A binder for Sex-regulated protein janus-A, from Ditrysia, faces a chemically mixed site, where charged side chains lie among tyrosine rings and exposed backbone. Covering those polar groups displaces water, so the problem is to offer them new partners while fitting the surface. The starting point is a helical minibinder of 94 residues.

Target sequence: MASAANVPVVDIDPEGVFKYILINLYDKNRSESEPQKVLVRGYKRCNYHSDIFDEVQAKLSPLDCEPLGGGRISHDAENKKIHIYGYSQGYGKADHEITAKLVKEAYPAYTITISDEGLPPPPACPCK

Starting binder: QSFLDISDEEFEEMLEDIKENQLERLAARASTPEDYRARVEKELEWEFHKLFRDVRRAYYKANGLPDDDDDAYDEAIHELFEANKPEMLDFLLQ

Predicted complex (target, then binder):
């Protein structure tokens, strides 16, 4: 089943602080220039943003994935709060407003907040 | 593992792979020539970082070491990327 329609928009760990990426999902049979869906993926088991991307791309083959940027998510299930912030050194800062909208649809009872105070996009040194 | 352990051959293979296999996709998705250049630059940056991380990860795995984030190593890779970016982009955008 290589259909974008069956791919969940949001798939993130149920609790904790972890890296996330925002992803364009393409079905080349439908359009090479228009994504079918935008995805949010984040897993504590992944040390790097690229680990998340590699895992997602392998799982969704032959659909094509394109990173749109990354950050971090703090998922506080006890208090039903999700905070979205930060950036990825390699992929840049995701548009956290987009991520918040998508996460709110998946977690409608949650308080979703973002921080736009994160570091500027690369090429500035991300370690500051 | 040394920051400079990547062979010229591995580096050239990365650039040729982008040129042969990625540019058509990036062009199809770009809305303007400026957007195309930005997409090529971002793809190059991602592949550059990934090349160095893959080499380091392989070394750490072979030696039983944890593969943790290393801000100093990532910063050094970024500085090397910026220093070589004009030449790499010239090759890709010929």
């Amino acid at each position: 089943m290589a259909s974008a329609a069956n791919v969940p928009v949001v798939d993130i760990d149920p609790e904790g602080v972890f890296k996330y990426i925002l992803i364009n999902l393409y079905d080349k049979n439908r359009s090479e220039s228009e994504p079918q869906k935008v995805l949010v993926r984040g897993y504590k088991r992944c040390n790097y943003h690229s680990d998340i991307f590699d895992e997602v791309q392998a799982k969704l083959s032959p659909l094509d994935c394109e990173p749109l940027g990354g950050g971090r998510i703090s998922h506080d299930a006890e208090n039903k709060k999700i905070h979205i912030y930060g950036y990825s050194q390699g992929y840049g800062k995701a548009d956290h407003e987009i991520t918040a909208k998508l996460v709110k649809e998946a977690y409608p009872a949650y308080t979703i907040t973002i921080s736009d105070e994160g570091l500027p996009p690369p090429p500035a040194c991300p370690c500051k | 593992q040394s920051f400079l352990d990547i062979s010229d051959e591995e580096f050239e293979e990365m650039l040729e792979d982008i040129k042969e296999n990625q540019l058509e996709r990036l062009a199809a998705r770009a809305s303007t020539p400026e957007d195309y250049r930005a997409r090529v630059e971002k793809e190059l940056e991602w592949e550059f970082h990934k090349l160095f991380r893959d080499v380091r990860r392989a070394y750490y795995k072979a030696n039983g070491l944890p593969d943790d984030d290393d801000d100093a190593y990532d910063e050094a890779i970024h500085e090397l990327f910026e220093a070589n970016k004009p030449e790499m982009l010239d090759f890709l955008l010929q």

Every structure and binding outcome here comes from computation, not from experiment.

## Trial 1: D70S

Q: The binder's loop residue Asp70 has no steady contact with the target. Can D70S matter?

A: Yes, it is predicted to strengthen binding, and the variant becomes the current lead. Ser70 makes no lasting contact either, but the binder shifts. Its Arg53 gains a hydrogen bond to the backbone of target Ser50, and its Arg56 gains one to target Tyr48, while its Asp68 backbone loses one to that tyrosine. The benefit appears to be indirect.

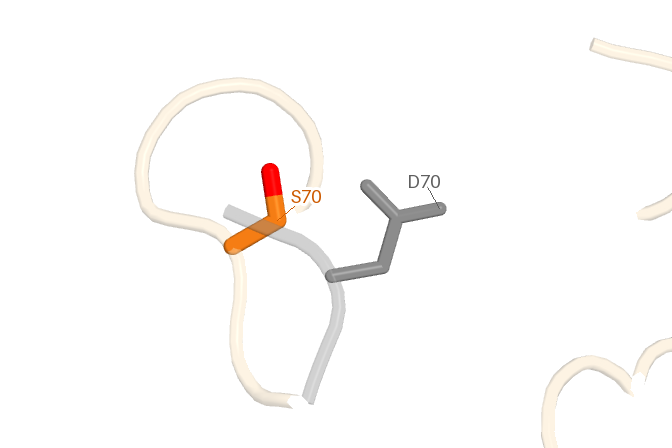
D70S, with the old side chain gray and the new one orange; target residues, blue in close-ups, are too distant to appear here. Only one of the repeated predictions is pictured each time, with dashes for its possible hydrogen bonds; the discussion ignores those that don't recur across predictions.

## Trial 2: W46A

Q: In the binder's second helix, Trp46 rests against target Pro67 and Tyr91. What does W46A do?

A: The change is predicted to be helpful and is kept. Ala46 still meets target Tyr91, and the binder resettles, its Lys42 hydrogen-bonding to the backbone of target Leu68. The bulky ring may have hindered a better seating of the helix.

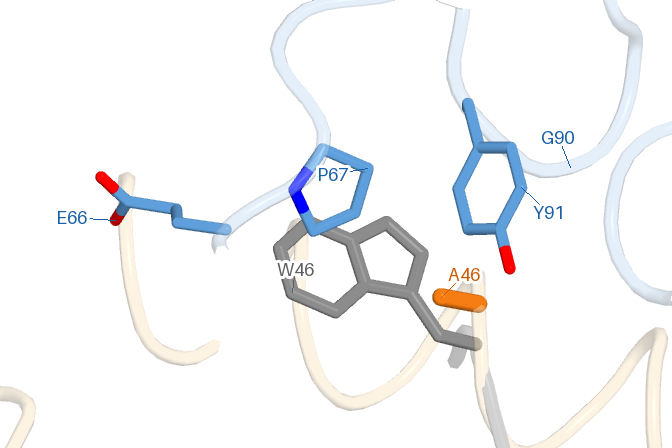
W46A beside target Glu66, Pro67, Gly90 and Tyr91.

## Trial 3: T32S

Q: Binder Thr32 lies in a loop, without a regular target partner. How does T32S fare?

A: It is predicted to be very harmful and is dropped. No reliable bound arrangement emerges, and the contacts do not explain why losing one methyl group costs so much.

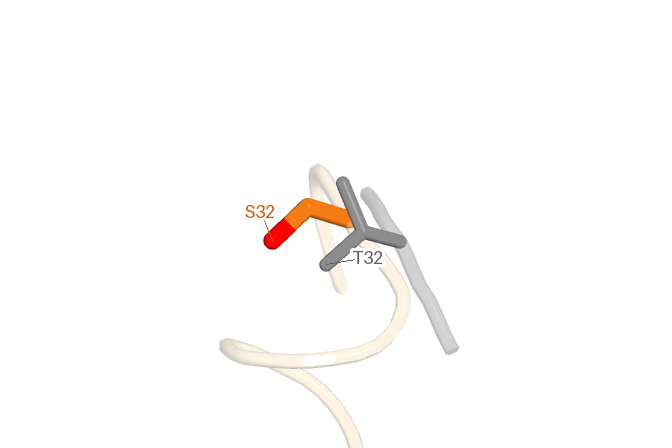
T32S, with no target residue near enough to draw.

## Trial 4: H49F+D68K+D74E

Q: Binder His49, in helix 2, lies against target Gln89 and Gly90. The binder's loop residue Asp68 grazes target Asn47 and Tyr48, and its Asp74, in helix 3, meets target Gln89. What follows from H49F+D68K+D74E?

A: Together they are predicted to strengthen binding, and all enter the current lead. Phe49 and Glu74 retain the old partners, while Lys68 only brushes target Tyr48. The binder shifts, bringing its Glu45 against target Gly90 and its Asp67 against target Tyr48. A phenyl ring may cover the glycine-containing loop better, but no change is tested alone.

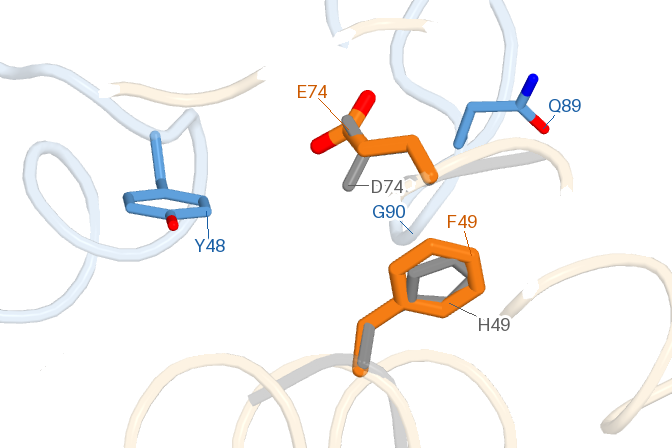
H49F and D74E with target Tyr48, Gln89 and Gly90.

## Trial 5: A46S+R53Y+D67Q

Q: Binder Ala46 touches target Tyr91. Further along helix 2, Arg53 contacts target Tyr48, hydrogen-bonds to Ser50 and forms salt bridges with Asp51 and Asp54. The binder's loop residue Asp67 hydrogen-bonds to target Asn47 and Tyr48. What about A46S+R53Y+D67Q?

A: This set is predicted to weaken binding greatly and is discarded. The binder cannot be placed with confidence. Tyrosine cannot replace arginine's salt bridges, a plausible cause, though the other changes may contribute.

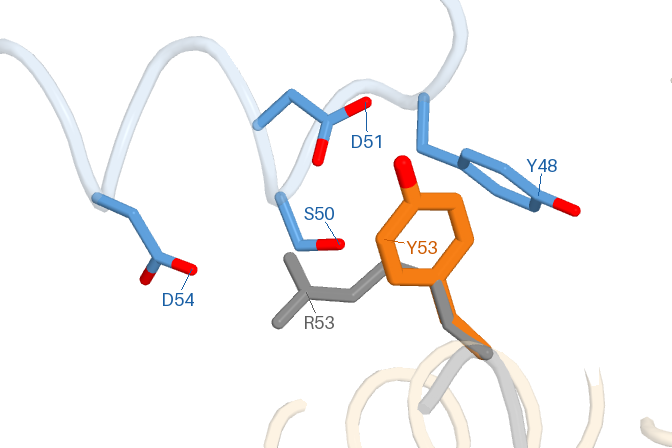
R53Y overlaid on the earlier pose, near target Tyr48, Ser50, Asp51 and Asp54.

## Trial 6: R29L+K50Y+E75L

Q: Binder Arg29, in helix 1, touches target Tyr26, hydrogen-bonds to the Glu32 backbone and pairs with Asp64. Binder Lys50, in helix 2, pairs with target Asp54, and binder Glu75, in helix 3, skims target Gln89. What is expected of R29L+K50Y+E75L?

A: The combination is predicted to be severely harmful, so the current lead stands. No dependable complex results. Removing two positive partners of target carboxylates is a likely reason, although the effects cannot be separated.

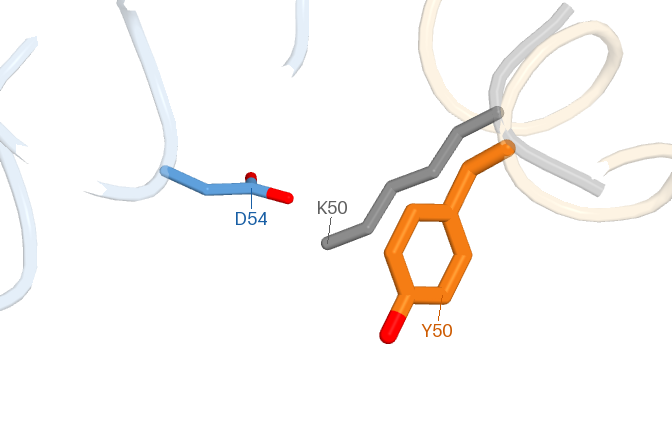
K50Y overlaid on the earlier pose, beside target Asp54.

## Trial 7: K42P+R53Y+R57M

Q: Along the binder's helix 2, Lys42 hydrogen-bonds to the target's Leu68 backbone, Arg53 engages target Tyr48, Ser50, Asp51 and Asp54, and Arg57 contacts target Tyr48 and Asp51. How does K42P+R53Y+R57M compare?

A: Binding is predicted to weaken sharply, and nothing is kept. The binder's placement is uncertain. Three positive charges disappear and proline can distort a helix, so either could be responsible.

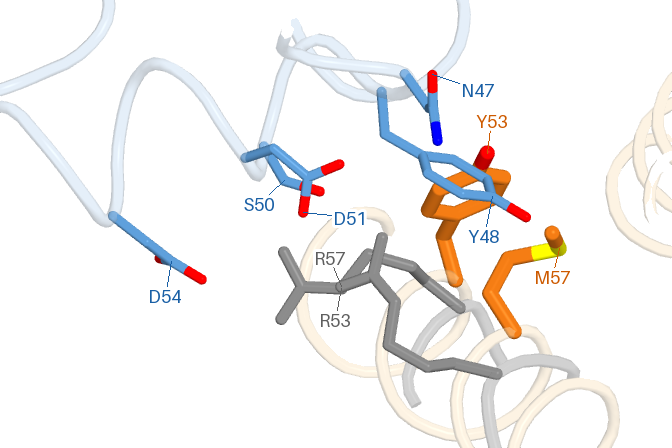
R53Y and R57M overlaid on the earlier pose, with target Asn47, Tyr48, Ser50, Asp51 and Asp54.

## Trial 8: R29V+R56I+E74T

Q: Binder Arg29 engages target Tyr26, Glu32 and Asp64. The binder's Arg56, in helix 2, just reaches target Tyr48, and its Glu74 lies against target Gln89. What does R29V+R56I+E74T bring?

A: It is predicted to be very harmful and is set aside, with no trustworthy bound structure. Valine lacks arginine's reach and charge, and all three new side chains branch at the beta carbon, which may strain their helices.

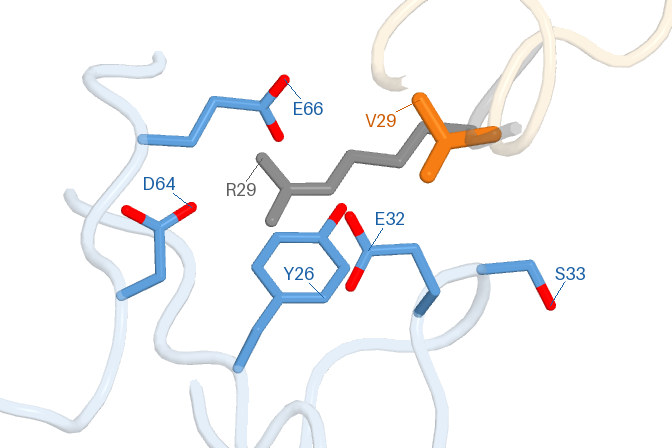
R29V overlaid on the earlier pose, with target Tyr26, Glu32, Ser33, Asp64 and Glu66.

## Trial 9: D69E+D71E+E75P

Q: The binder's loop residue Asp69 pairs with target Lys19 and touches Tyr48. In the binder's helix 3, Asp71 has no steady partner and Glu75 grazes target Gln89. What is the effect of D69E+D71E+E75P?

A: The set is predicted to be harmless but no real gain, and it is not adopted. Glu69 preserves both contacts, suggesting that either acid serves, while Glu71 and Pro75 make no steady ones. Contacts elsewhere rearrange with little net effect.

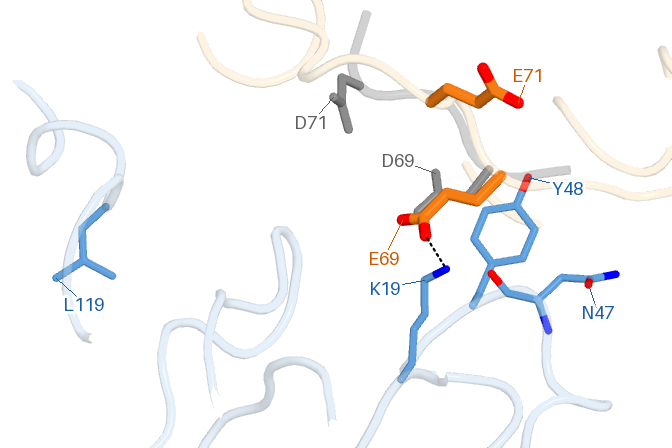
D69E and D71E with target Lys19, Asn47, Tyr48 and Leu119.

## Trial 10: E45K

Q: Binder Glu45, in helix 2, sits against target Gly90. What happens when E45K reverses its charge?

A: The reversal is predicted to strengthen binding and joins the current lead. Lys45 hydrogen-bonds to the backbone of target Gln89. This probably helps because lysine can donate to a backbone carbonyl, whereas a carboxylate cannot.

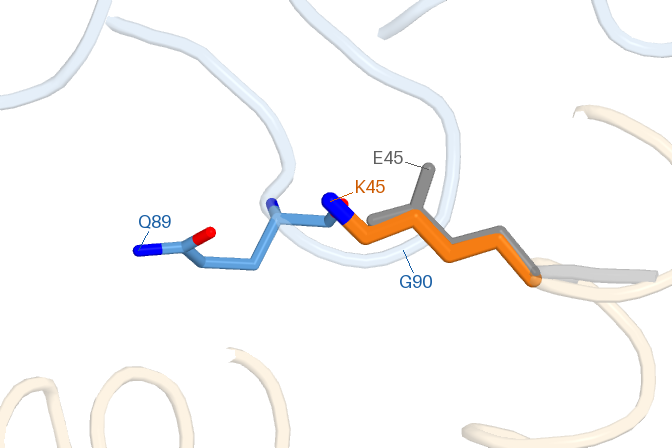
E45K beside target Gln89 and Gly90.

## Trial 11: K45F+K50R+D69N

Q: Binder Lys45 bonds to the target's Gln89 backbone, binder Lys50 pairs with target Asp54, and binder Asp69 contacts target Lys19 and Tyr48. Where does K45F+K50R+D69N lead?

A: It is predicted to weaken binding by a wide margin and is rejected. Arg50 keeps its salt bridge, but Phe45 trades a hydrogen bond for contact with target Gln89 and Gly90. Asn69 bonds to the target's Asn47 backbone and gives up the Lys19 salt bridge. Binder Arg29 also loses target Glu66, and these polar losses may add up.

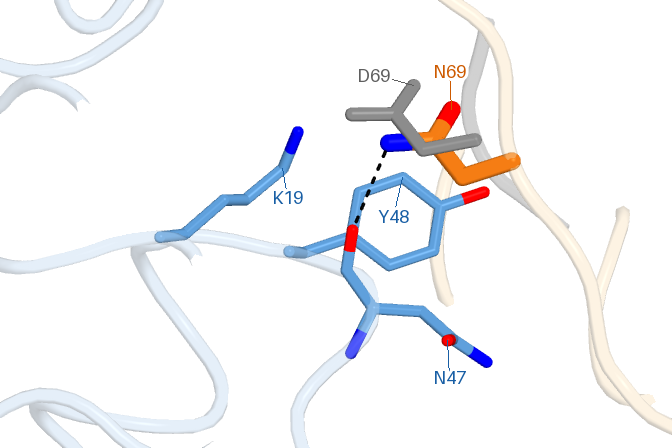
D69N with target Lys19, Asn47 and Tyr48.

## Trial 12: R29F

Q: Binder Arg29 now pairs with both target Asp64 and Glu66, besides contacting Tyr26 and the Glu32 backbone. What does R29F do alone?

A: It is predicted to be highly harmful, so arginine stays. The binder moves, and Phe29 lies against target Arg30, Glu32 and Ser33. That packing, even with a new salt bridge from binder Asp71 to target Arg72, apparently cannot replace arginine's polar bonds.

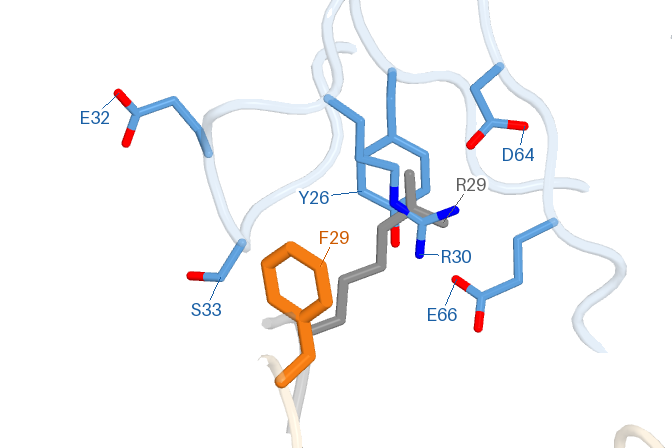
R29F among target Tyr26, Arg30, Glu32, Ser33, Asp64 and Glu66.

## Trial 13: A46R

Q: Binder Ala46 touches only target Tyr91. How does the longer side chain of A46R fare?

A: The change is predicted to weaken binding and is not kept. Arg46 reaches target Phe53, Pro67 and Tyr91, but the binder shifts, breaking the bonds from its Arg29 to target Glu66 and from its Lys42 to target Leu68. As with tryptophan, bulk here seems to cost contacts elsewhere.

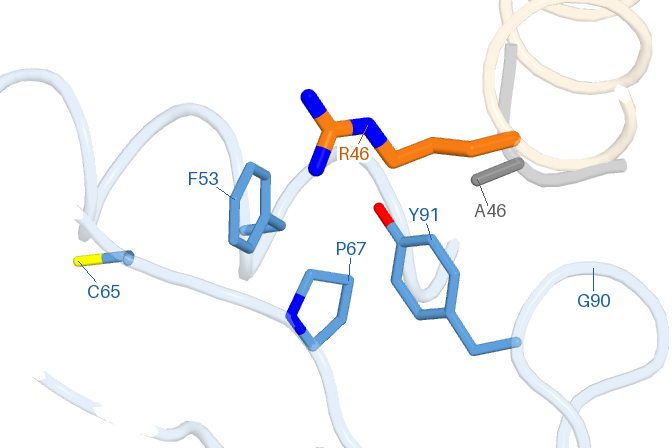
A46R with target Phe53, Cys65, Pro67, Gly90 and Tyr91.

## Trial 14: E75A

Q: Binder Glu75 makes only glancing contact with target Gln89. Does E75A alter the prediction?

A: Hardly: it is predicted to be harmless, and the current lead retains glutamate. Ala75 touches target Pro123 instead, so the acid appears dispensable.

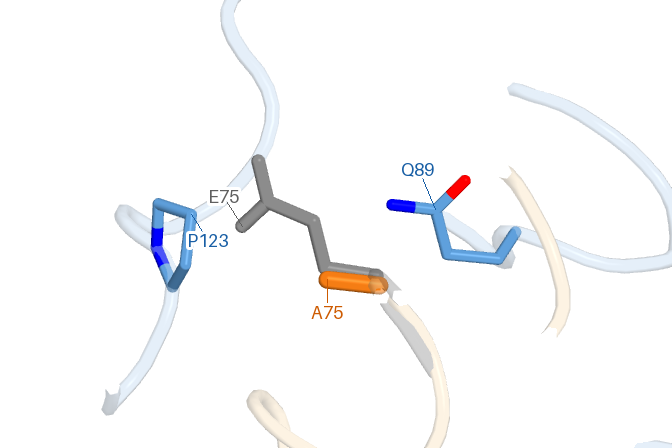
E75A with target Gln89 and Pro123.

## Trial 15: R29F+K45E+F49R

Q: Binder Arg29 engages target Tyr26, Glu32, Asp64 and Glu66. The binder's Lys45 bonds to the target's Gln89 backbone, and its Phe49 covers target Gln89 and Gly90. What comes of R29F+K45E+F49R?

A: These changes are predicted to weaken binding drastically and are abandoned. No convincing complex is obtained. R29F is already costly alone and K45E undoes an earlier gain, so the share of F49R is unknown.

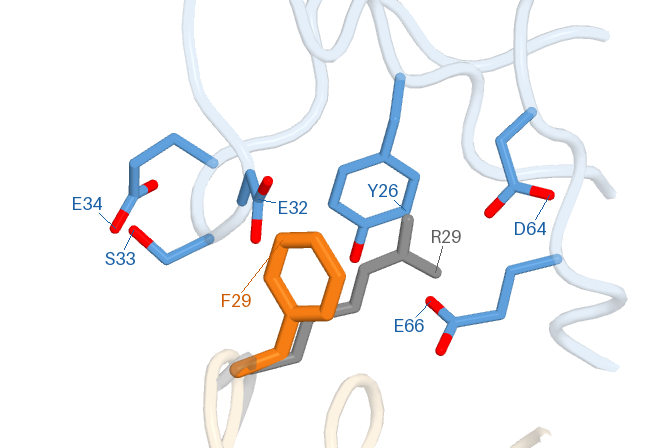
R29F overlaid on the earlier pose, with target Tyr26, Glu32, Ser33, Glu34, Asp64 and Glu66.

## Trial 16: A28I+Y73V+A76I

Q: Binder Ala28, in helix 1, brushes target Ser33. In the binder's helix 3, Tyr73 grazes target Tyr48, while binder Ala76 lacks a steady partner. How does A28I+Y73V+A76I perform?

A: The trio is predicted to be helpful and is carried forward. Ile28 nestles against target Glu32 and Ser33, while binder Val73 and Ile76 make no steady contact. Binder Arg56 now rests on target Tyr48, and binder Asp71 pairs with target Arg72. The added surface of Ile28 may contribute, but the credit belongs to the set.

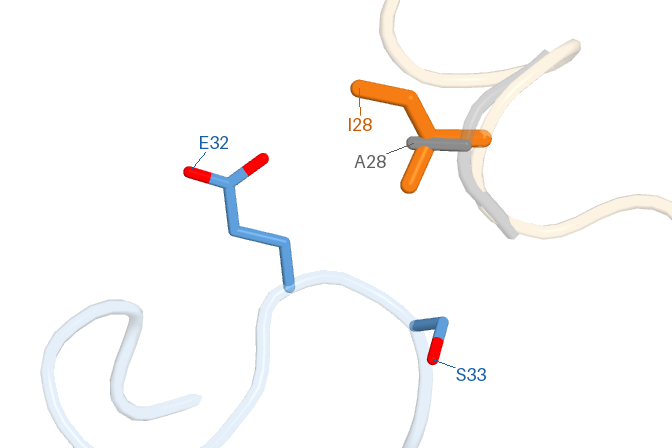
A28I beside target Glu32 and Ser33.

## What the predictions favor

The best design, from trial 16, carries A28I+E45K+W46A+H49F+D68K+D70S+Y73V+D74E+A76I. It is predicted to bind far better than the start, with a confidently modelled interface.

Final binder: QSFLDISDEEFEEMLEDIKENQLERLAIRASTPEDYRARVEKELKAEFFKLFRDVRRAYYKANGLPDKDSDAVEEIIHELFEANKPEMLDFLLQ

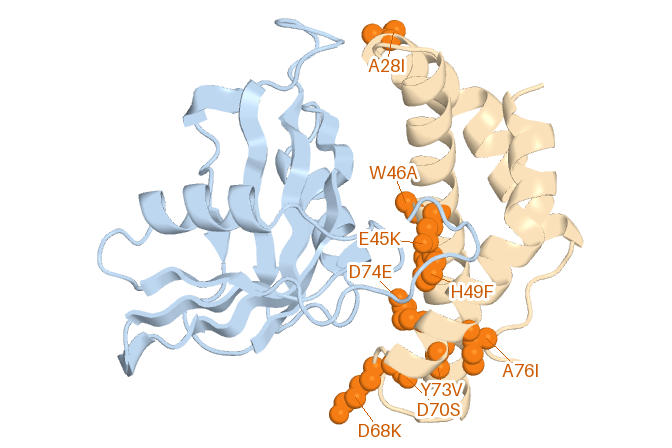
The final complex, with the target pale blue, the binder pale orange and side chains that differ from the start as orange spheres.

The predictions favor positive side chains facing the target's two acidic patches. Binder Arg29 pairs with target Asp64 and Glu66, and binder Arg39 shares the latter. Binder Lys50, Arg53 and Arg57 cover target Asp51 and Asp54. The evidence is clearest for Arg29, the only one of these changed alone.

Near target Gln89, Gly90 and Tyr91, the favored binder has a small alanine at 46 and lysine at 45, although the lysine's hydrogen bond is not among the final contacts. Binder Phe49 and Ile28 supply packing, each supported only as part of a set. In the binder's loop, Asp67 meets target Asn47 and Tyr48, and an acid at 69 appears to suit target Lys19. Binder position 75 is tolerant.

The predictions argue against stripping the charges that face the acidic patches or adding bulk at binder position 46. They also favor serine at 70 and keeping threonine at 32, so binder loop positions without steady contacts should not be assumed free to change.